The target was a Rap1a immunity protein domain-containing protein from Pseudooceanicola: MCLRYGICGALLTAALALPASAGSRVYAGDEAAALRCAAEFSYSAHVLSRQGLMSDHHRQVATKTTYYLLEHHVSGSFEDKLGAYEGVLAGMPLDDPDRVRASVLRMAECEKRFLQQRP

The starting design was a 64-residue minibinder with four helices: MLSKLAKKQAKEWKSVLKSSPRSPKIREIYEEDLEVLLESDDDSFEEQLRGGAITDFAEEKLNR

Here is the predicted structure of the unmutated complex.
Amino acid sequence: MCLRYGICGALLTAALALPASAGSRVYAGDEAAALRCAAEFSYSAHVLSRQGLMSDHHRQVATKTTYYLLEHHVSGSFEDKLGAYEGVLAGMPLDDPDRVRASVLRMAECEKRFLQQRP
Amino acid sequence: MLSKLAKKQAKEWKSVLKSSPRSPKIREIYEEDLEVLLESDDDSFEEQLRGGAITDFAEEKLNR
């Protein structure tokens, strides 16, 4: 088994560092960036709309963008994508609305990186 | 087109979410997301992305 990592895939003991998620795949590079962006759009849609800072129109666009990124910019099974996406969301301070400005900036960066390349 | 795909995806994700526990915070976000995806009209989504709707929104909020 994969001894070099110490994670020994089998370790999934639970393994446990990991939550008992349906997927445990780790993404890197552009896919990790897409996952962070997807999480950012969902976070921002949730937090900003609750504060009256985002119209329902922009909330829906942001939410749809999350799932567009997961569908088109992240490989793997739905379970793998969902687990990785949740891992990114869990790392965001979902109960810290003071990050609104940073989230807005990241959404704009994400849109430029992944979405305006649709010629 | 994207709305049809999103609706199929939402049903599959909903099924996966039911089979695994989620933190309350994550579940709140997912339930709101699923609502949007399931009610989506996708006729304008690609135009919204191509038009930079999120970038326009962000510029308005950051350039006060």
């Amino acid at each position: 088994m994969c001894l070099r990592y110490g994670i020994c895939g089998a370790l999934l003991t639970a393994a446990l560092a990991l939550p008992a998620s349906a997927g445990s795949r780790v993404y890197a590079g552009d896919e990790a960036a897409a996952l962070r962006c997807a999480a950012e759009f969902s976070y921002s849609a949730h937090v900003l709309s609750r504060q009256g800072l985002m119209s329902d129109h922009h909330r829906q666009v942001a939410t749809k963008t999350t799932y567009y990124l997961l569908e088109h910019h992240v490989s793997g099974s739905f379970e793998d994508k969902l687990g990785a996406y949740e891992g990114v969301l869990a790392g965001m301070p979902l109960d810290d609305p003071d990050r609104v400005r940073a989230s807005v900036l990241r959404m704009a960066e994400c849109e430029k990186r992944f979405l305006q390349q649709r010629p | 087109m994207l709305s049809k795909l999103a609706k199929k995806q939402a049903k599959e994700w909903k099924s996966v979410l039911k089979s695994s526990p989620r933190s309350p915070k994550i579940r709140e976000i997912y339930e709101e997301d699923l609502e949007v995806l399931l009610e989506s009209d996708d006729d304008s989504f690609e135009e919204q992305l191509r038009g930079g709707a999120i970038t326009d929104f962000a510029e308005e909020k950051l350039n006060r």

The site was mostly helical. Binder helix 1 lay near the target's Tyr67, Phe78 and Leu82, helix 2 near its His46 and Tyr85, helix 3 near its Tyr68 and Leu115, and helix 4 near its His58, Val104 and Glu111. All structures and effects described here were computed, not measured, and may not reflect real binding. Each mutant was compared with the template, the best design up to that point.

The Q9W, E12N and I54M swaps boosted predicted affinity. In helix 1, Trp9 kept glutamine's hydrogen bond to target Glu71 and its contact with Phe78, while also reaching the target's Tyr67, Leu70, Lys81 and Leu82. Binder Asn12 stayed against target Phe78. In helix 4, Met54 added target His58 and Ala62 to isoleucine's contacts. Fuller packing at either end probably helped, and this mutant became the template.

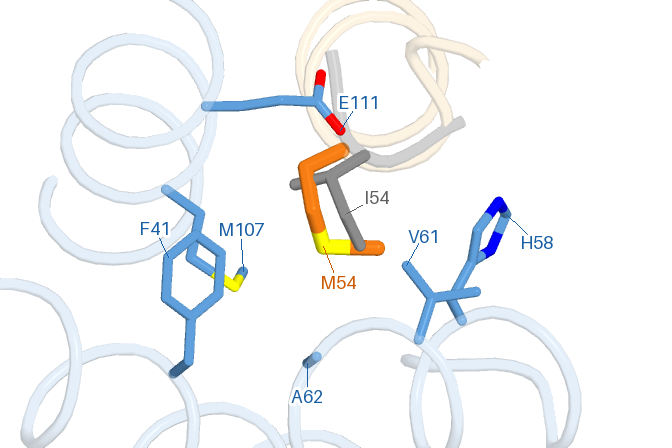
I54M (old side chain gray, new orange) among target Phe41, His58, Ala62 and Met107 (blue). Throughout, dashed lines are the polar contacts of just the one model drawn; the discussion ignores those that don't recur across predictions.

The K8R, R22H, I29L and F57M mutant was predicted to bind less strongly than the template. Binder Arg8 preserved a salt bridge to target Glu71, but His22 made only a hydrogen bond where arginine had paired with target Glu86, and binder Leu29 lost target Leu89. Replacing the binder's Phe57 ring gave up target Leu48, Leu53, Val104 and Met107, plausibly leaving that hydrophobic patch underfilled.

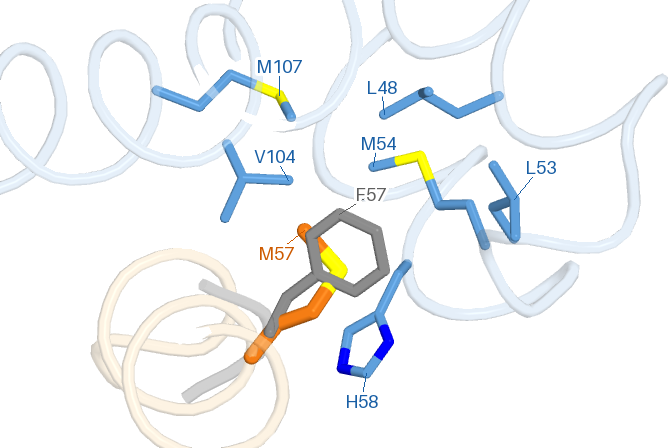
F57M beside target Leu48, Leu53, Met54, His58 and Met107.

For E28Q, E32R, E46N and T55I, the computed effect on binding was neutral. Binder positions 28 and 32 lost their salt bridges to target Arg50, and Asn46 left target Tyr68. Binder Ile55 traded a side-chain hydrogen bond with target Glu111 for packing against Ala108, Lys112 and Gln116. Gains and losses may have cancelled, and the template stayed.

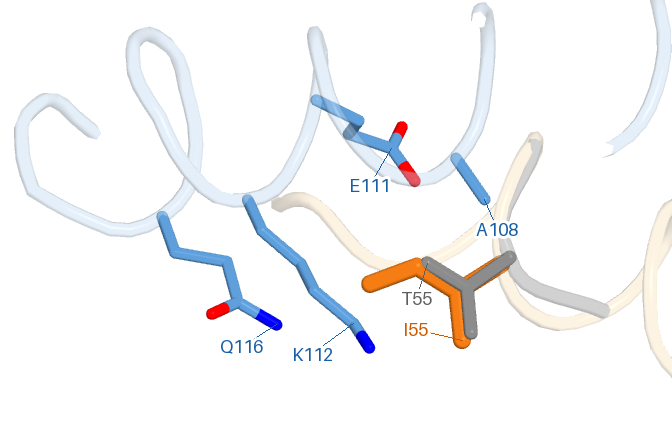
T55I near target Ala108, Glu111, Lys112 and Gln116.

The E28Q, M54N and F57E swaps compromised predicted affinity. Binder Gln28 lacked the salt bridge to target Arg50. In helix 4, Asn54 retained only target His58 and Glu57 found no stable partner, while backbone hydrogen bonds to target Glu111 disappeared. Polar side chains probably suited this largely hydrophobic patch poorly.

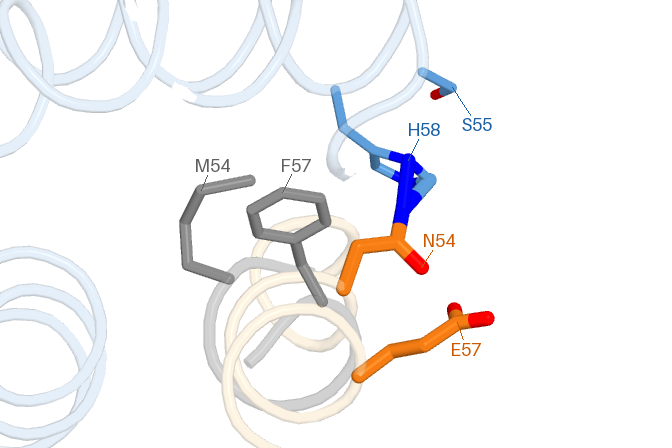
M54N and F57E near target Ser55 and His58, with the old binder overlaid on the new pose.

The W13S, K25L, E28Q and L49I mutant was expected to bind more strongly than the template. In helix 2, Leu25 kept target Leu94 and added His46, which binder Gln28 still touched despite losing its salt bridge. Binder Ile49 had the same partners as leucine, while Ser13 gave up most of tryptophan's contact with target Tyr67, Leu82 and Tyr85. The contacts did not readily explain the gain. All four swaps were carried forward.

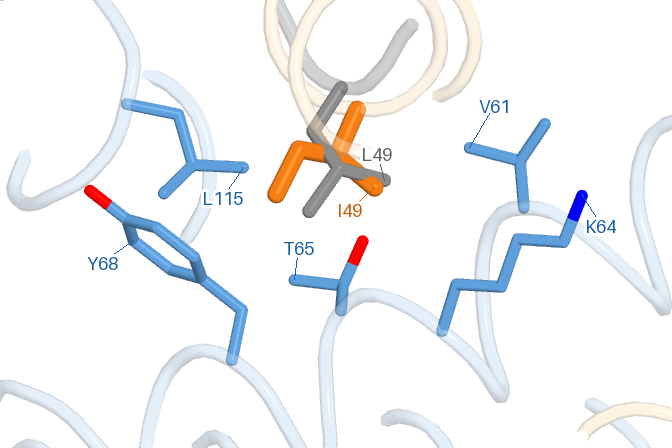
L49I among target Lys64, Thr65, Tyr68 and Leu115.

For I29T, E35M and A58D, the predicted effect on binding was highly unfavorable. The mutant could not be placed reliably on the target. In the template, Ile29 had rested against target His46 and Leu89, Glu35 had grazed target Arg59, and Ala58 had met target Val104. Making two nonpolar contact residues polar may have been the problem.

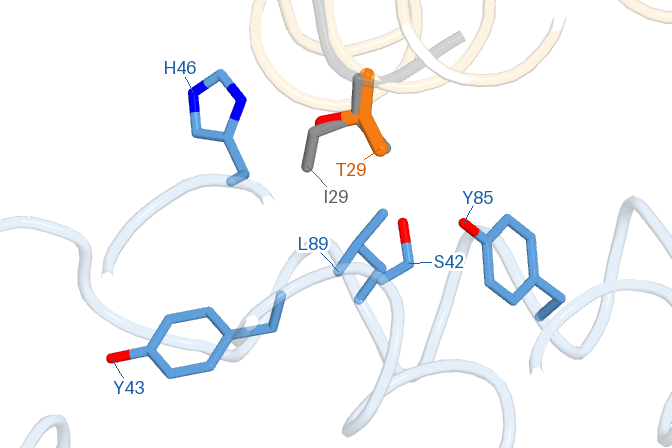
I29T with target Ser42, His46, Tyr85 and Leu89.

The S13W, R22E, L25I and L37A swaps lowered modelled affinity. Restored binder Trp13 again covered target Tyr67, Leu82 and Tyr85, and Ala37 still met target Tyr67. However, binder Ile25 lost target His46, and Asp33 lost its side-chain hold on target Tyr67. Reversing the charge at binder position 22 also removed the salt bridge to target Glu86, a likely cost.

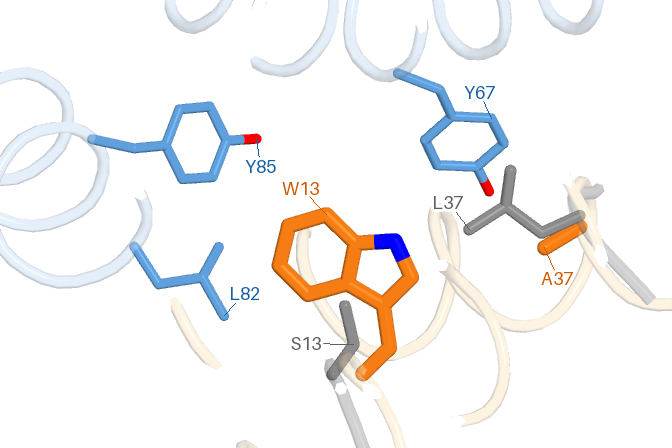
S13W and L37A beside target Tyr67, Leu82 and Tyr85.

The R22A, L37Q, S40G and A53V mutant was computed to bind less strongly than the template. Binder Ala22 could not pair with target Glu86, Gln37 left target Tyr67, and Val53 lost a backbone hydrogen bond to target Glu111. Binder position 40 remained peripheral. Any of the losses could have contributed.

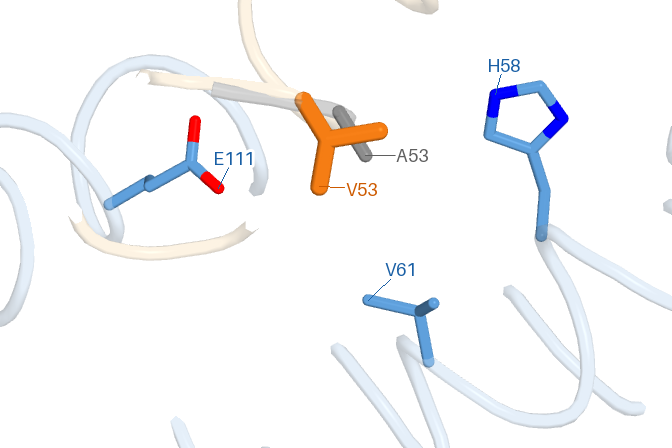
A53V near target His58, Val61 and Glu111.

For I26W, S40A, G52A and L62I, the expected effect on binding was strongly unfavorable. Binder Trp26 added target Leu82, but nearby Tyr30 of the binder lost its hydrogen bond to target Glu86, suggesting that the bulky ring disturbed its neighbor. Binder Ile62 lost target Arg101. Both new loop alanines, like their predecessors, hardly met the target.

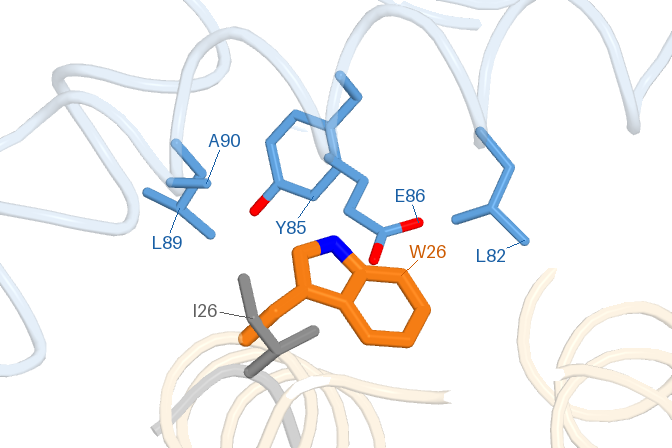
I26W among target Leu82, Glu86 and Leu89.

The Q28F, E35P, L37I and M54D swaps severely compromised predicted affinity, and no dependable complex emerged. Binder Gln28 and Leu37 had touched target His46 and Tyr67, respectively. Proline may have distorted helix 2, while aspartate would have put a charge where binder Met54 had nestled among target Phe41, Val61 and Met107.

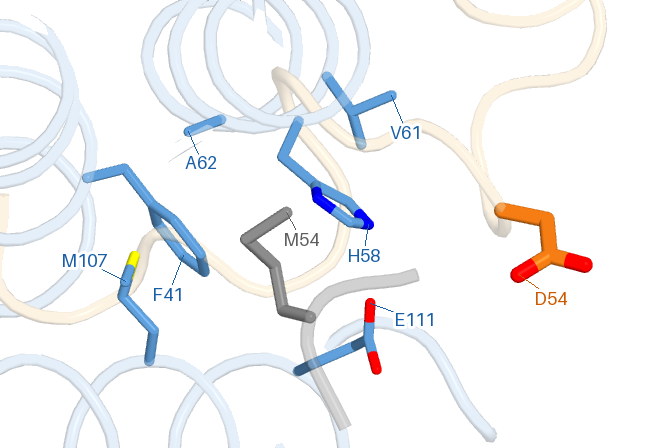
M54D near target Phe41, Val61, Met107 and Glu111, with the mutant overlaid on the template's pose.

The Y30K, D33G, L37K and R50N mutant was predicted to bind far less strongly than the template, and its position was uncertain. Binder Tyr30 had hydrogen bonded to target Glu86, Asp33 to target Ser42, Tyr67 and Tyr85, and Arg50 to target Tyr68 and Leu115. Removing these side chains, along with binder Leu37 against target Tyr67, probably stripped away too much of the central interface.

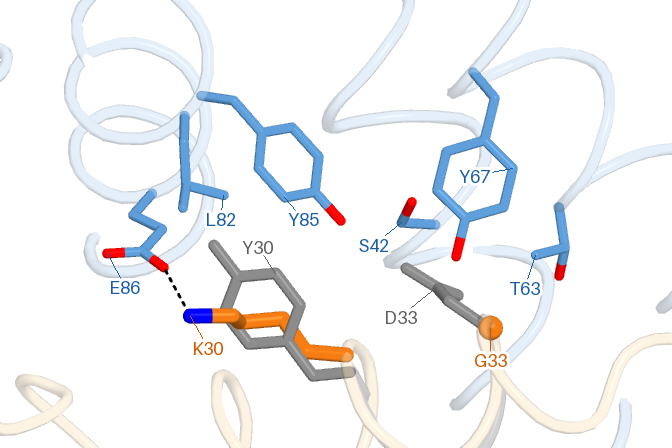
Y30K and D33G with target Ser42, Tyr67, Tyr85 and Glu86.

For K8Q, E32R, I49V and F57M, the modelled effect on binding was unfavorable. Binder Gln8 and Arg32 lost salt bridges to target Glu71 and Arg50, respectively, and the new arginine approached the like charge of target Arg59. Binder Val49 kept isoleucine's partners. Binder Met57 again reached only target Met54 and His58, consistent with a preference for a ring there.

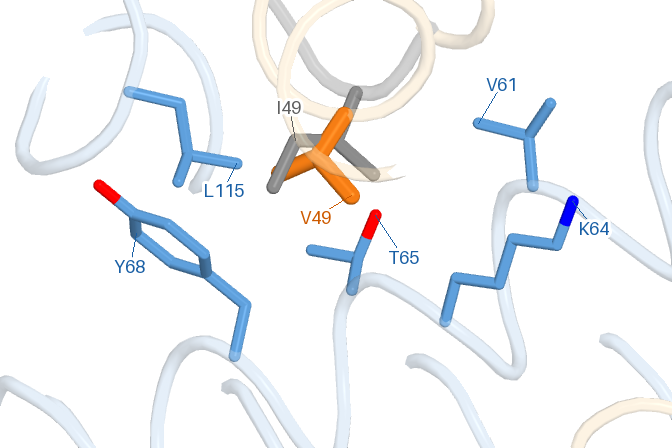
I49V among target Lys64, Thr65, Tyr68 and Leu115.

The W9N, N12R, Q28E and G51N swaps sharply reduced predicted affinity. Binder Asn9 retained only target Tyr67 and Phe78, and neighboring Lys8 lost its salt bridge to target Glu71. Contacts changed little at binder positions 12, 28 and 51, so the missing tryptophan was the likeliest cause, although it was not tested alone.

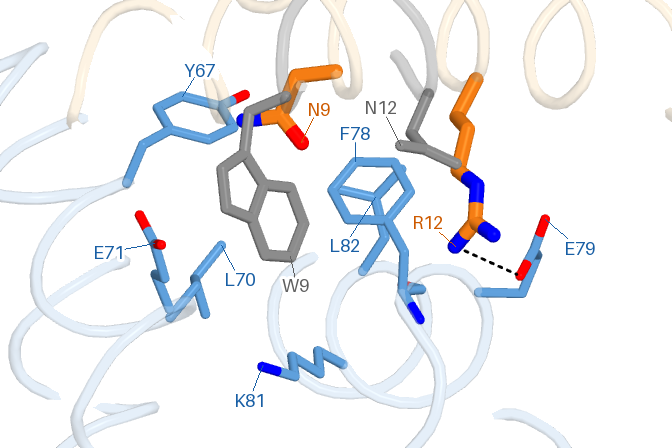
W9N and N12R near target Tyr67, Glu71, Phe78 and Leu82.

The W9Y, E46D and T55Q mutant was expected to bind less strongly than the template. Binder Tyr9 reached only target Tyr67 and Leu82, suggesting that a smaller aromatic could not replace tryptophan. The shorter Asp46 of the binder nearly lost target Tyr68, while its Gln55 kept target Glu111 and added Ala108.

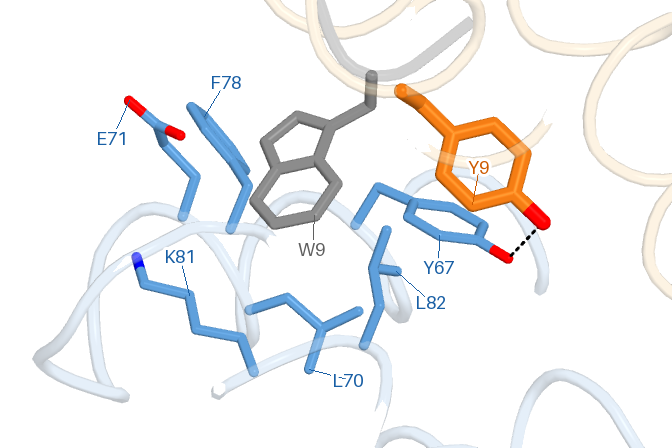
W9Y among target Tyr67, Leu70, Glu71, Phe78 and Leu82.

For E46F, R50Y, T55G and A58L, the computed effect on binding was unfavorable. Binder Phe46 stayed on target Tyr68, Tyr50 spread along the target's C-terminal tail, and Leu58 added target Met107 and Ala108. That extra packing may have been outweighed by lost hydrogen bonds to target Glu111, from the binder's Thr55 side chain and Ala53 backbone.

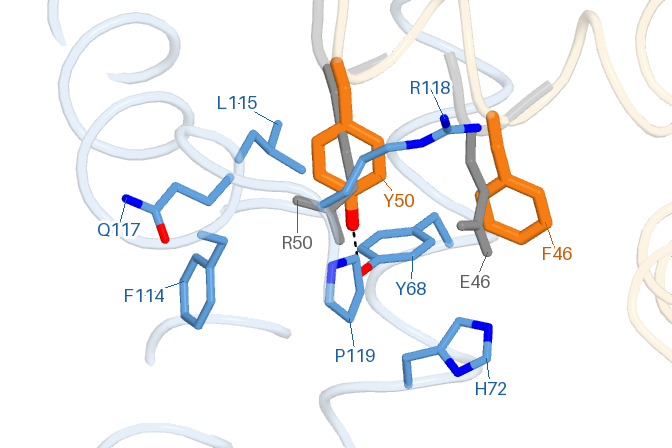
R50Y and E46F beside target Tyr68, Leu115, Gln117 and Arg118.

The R22Y, Q48D, I49R and R64L swaps greatly weakened predicted affinity. Binder Tyr22 exchanged the salt bridge with target Glu86 for hydrogen bonds to the target backbone, and binder Asp48 switched from target Lys64 to His57. Binder Arg49 lost target Lys64 and Thr65, perhaps because a charge fitted poorly there. The binder's own position 64 stayed clear of the interface.

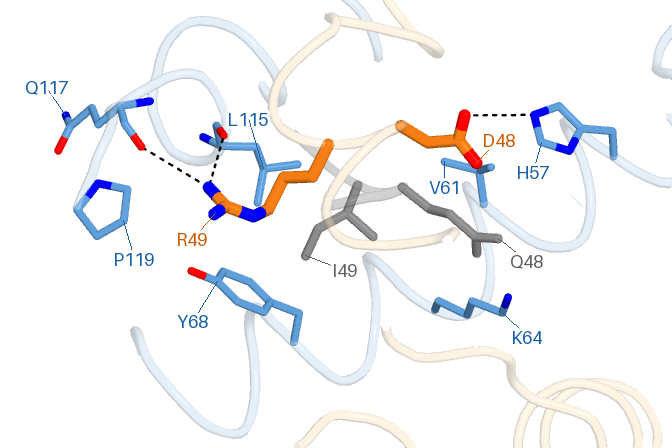
I49R and Q48D near target His57, Lys64, Tyr68 and Leu115.

The R50I, A53H, T55R and A58F mutant was computed to bind far less strongly than the template, with no trustworthy arrangement to inspect. The swaps removed the binder's hydrogen-bonding Arg50 and Thr55 and enlarged two alanines that had faced target Val61 and Val104. Crowding along helix 4 was one possible cause.

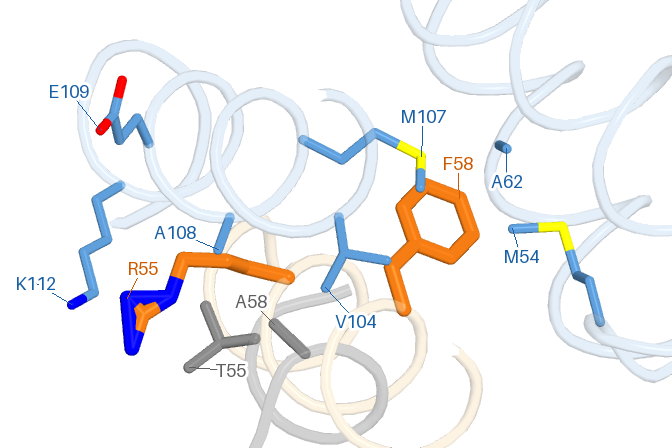
A58F and T55R near target Val104, Ala108 and Lys112, with the mutant overlaid on the template's pose.

For L5F, S13L, I49F and K61F, the predicted effect on binding was highly favorable. In helix 1, Phe5 added target Tyr68, and Leu13 settled against target Tyr67 and Leu82, which serine had only brushed. In helix 3, Phe49 traded target Lys64 for Glu111 while keeping Thr65, Tyr68 and Leu115. In helix 4, Phe61 gave up a hydrogen bond to the backbone of target Leu53 but gained target Leu48. Broader hydrophobic coverage probably drove the improvement, and all four swaps entered the template.

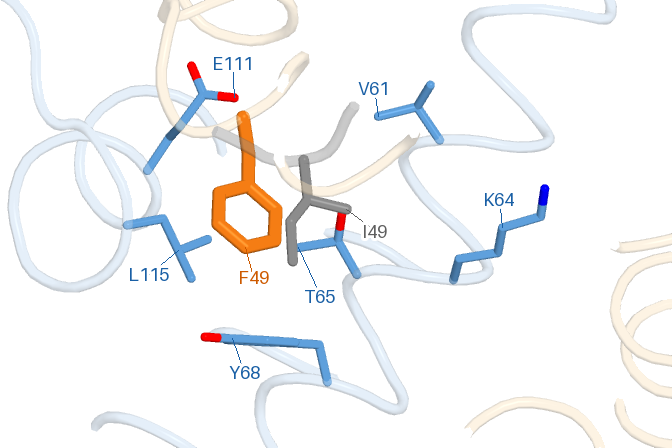
I49F among target Thr65, Tyr68, Glu111 and Leu115.

The I29Q, Q48A, F49D and F57V swaps severely compromised modelled affinity. Binder Gln29 shifted from target His46 to Leu89, and Ala48 lost a hydrogen bond to target His57. Binder Asp49 gained a salt bridge to target Arg118 but lost Thr65, Glu111 and Leu115, while binder Val57 held only target His58. New polar contacts apparently could not make up for the lost aromatic packing.

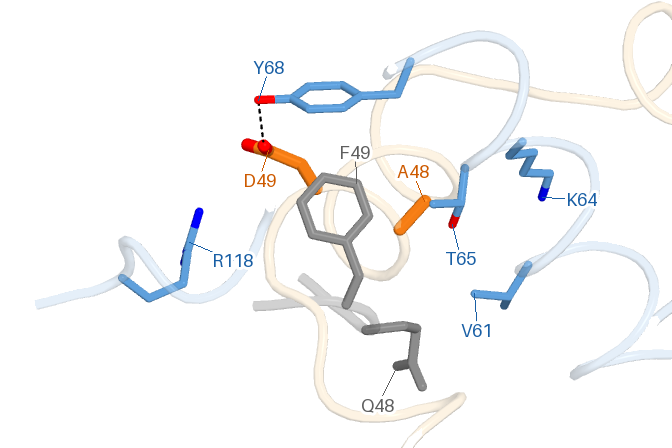
F49D and Q48A near target Lys64, Tyr68 and Arg118, with the old binder overlaid on the new pose.

The best design, predicted to bind far better than the start, carried L5F, Q9W, E12N, W13L, K25L, E28Q, L49F, I54M and K61F: MLSKFAKKWAKNLKSVLKSSPRSPLIRQIYEEDLEVLLESDDDSFEEQFRGGAMTDFAEEFLNR

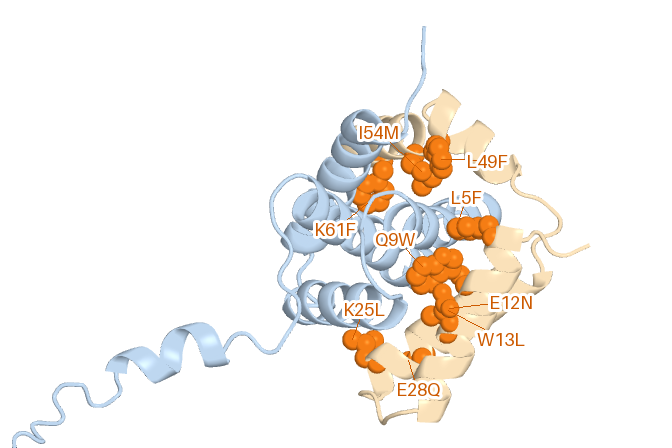
The final complex, with the target pale blue, the binder pale orange and side chains that differ from the start as orange spheres.

Because swaps always came in groups, the preferences of single positions remained inferences. The predictions favored large hydrophobic side chains across the binder: Trp9, supported by Phe5 and Leu13, around target Tyr67; Phe49 against target Tyr68 and Leu115; and Met54, Phe57 and Phe61 over the patch formed by target Phe41, Leu48, Val104 and Met107. They also favored keeping the binder's polar anchors, with Arg22 and Tyr30 facing target Glu86, Asp33 facing target Tyr67, and the start of helix 4 hydrogen bonded to target Glu111.

The predictions disfavored mutants with charges at binder positions 49, 54 or 57, smaller side chains at 9 or 57, polar ones at 29 or 37, extra bulk at 26, 53 or 58, or proline in helix 2. Overall, they favored filling the target's hydrophobic patches while leaving those polar anchors in place.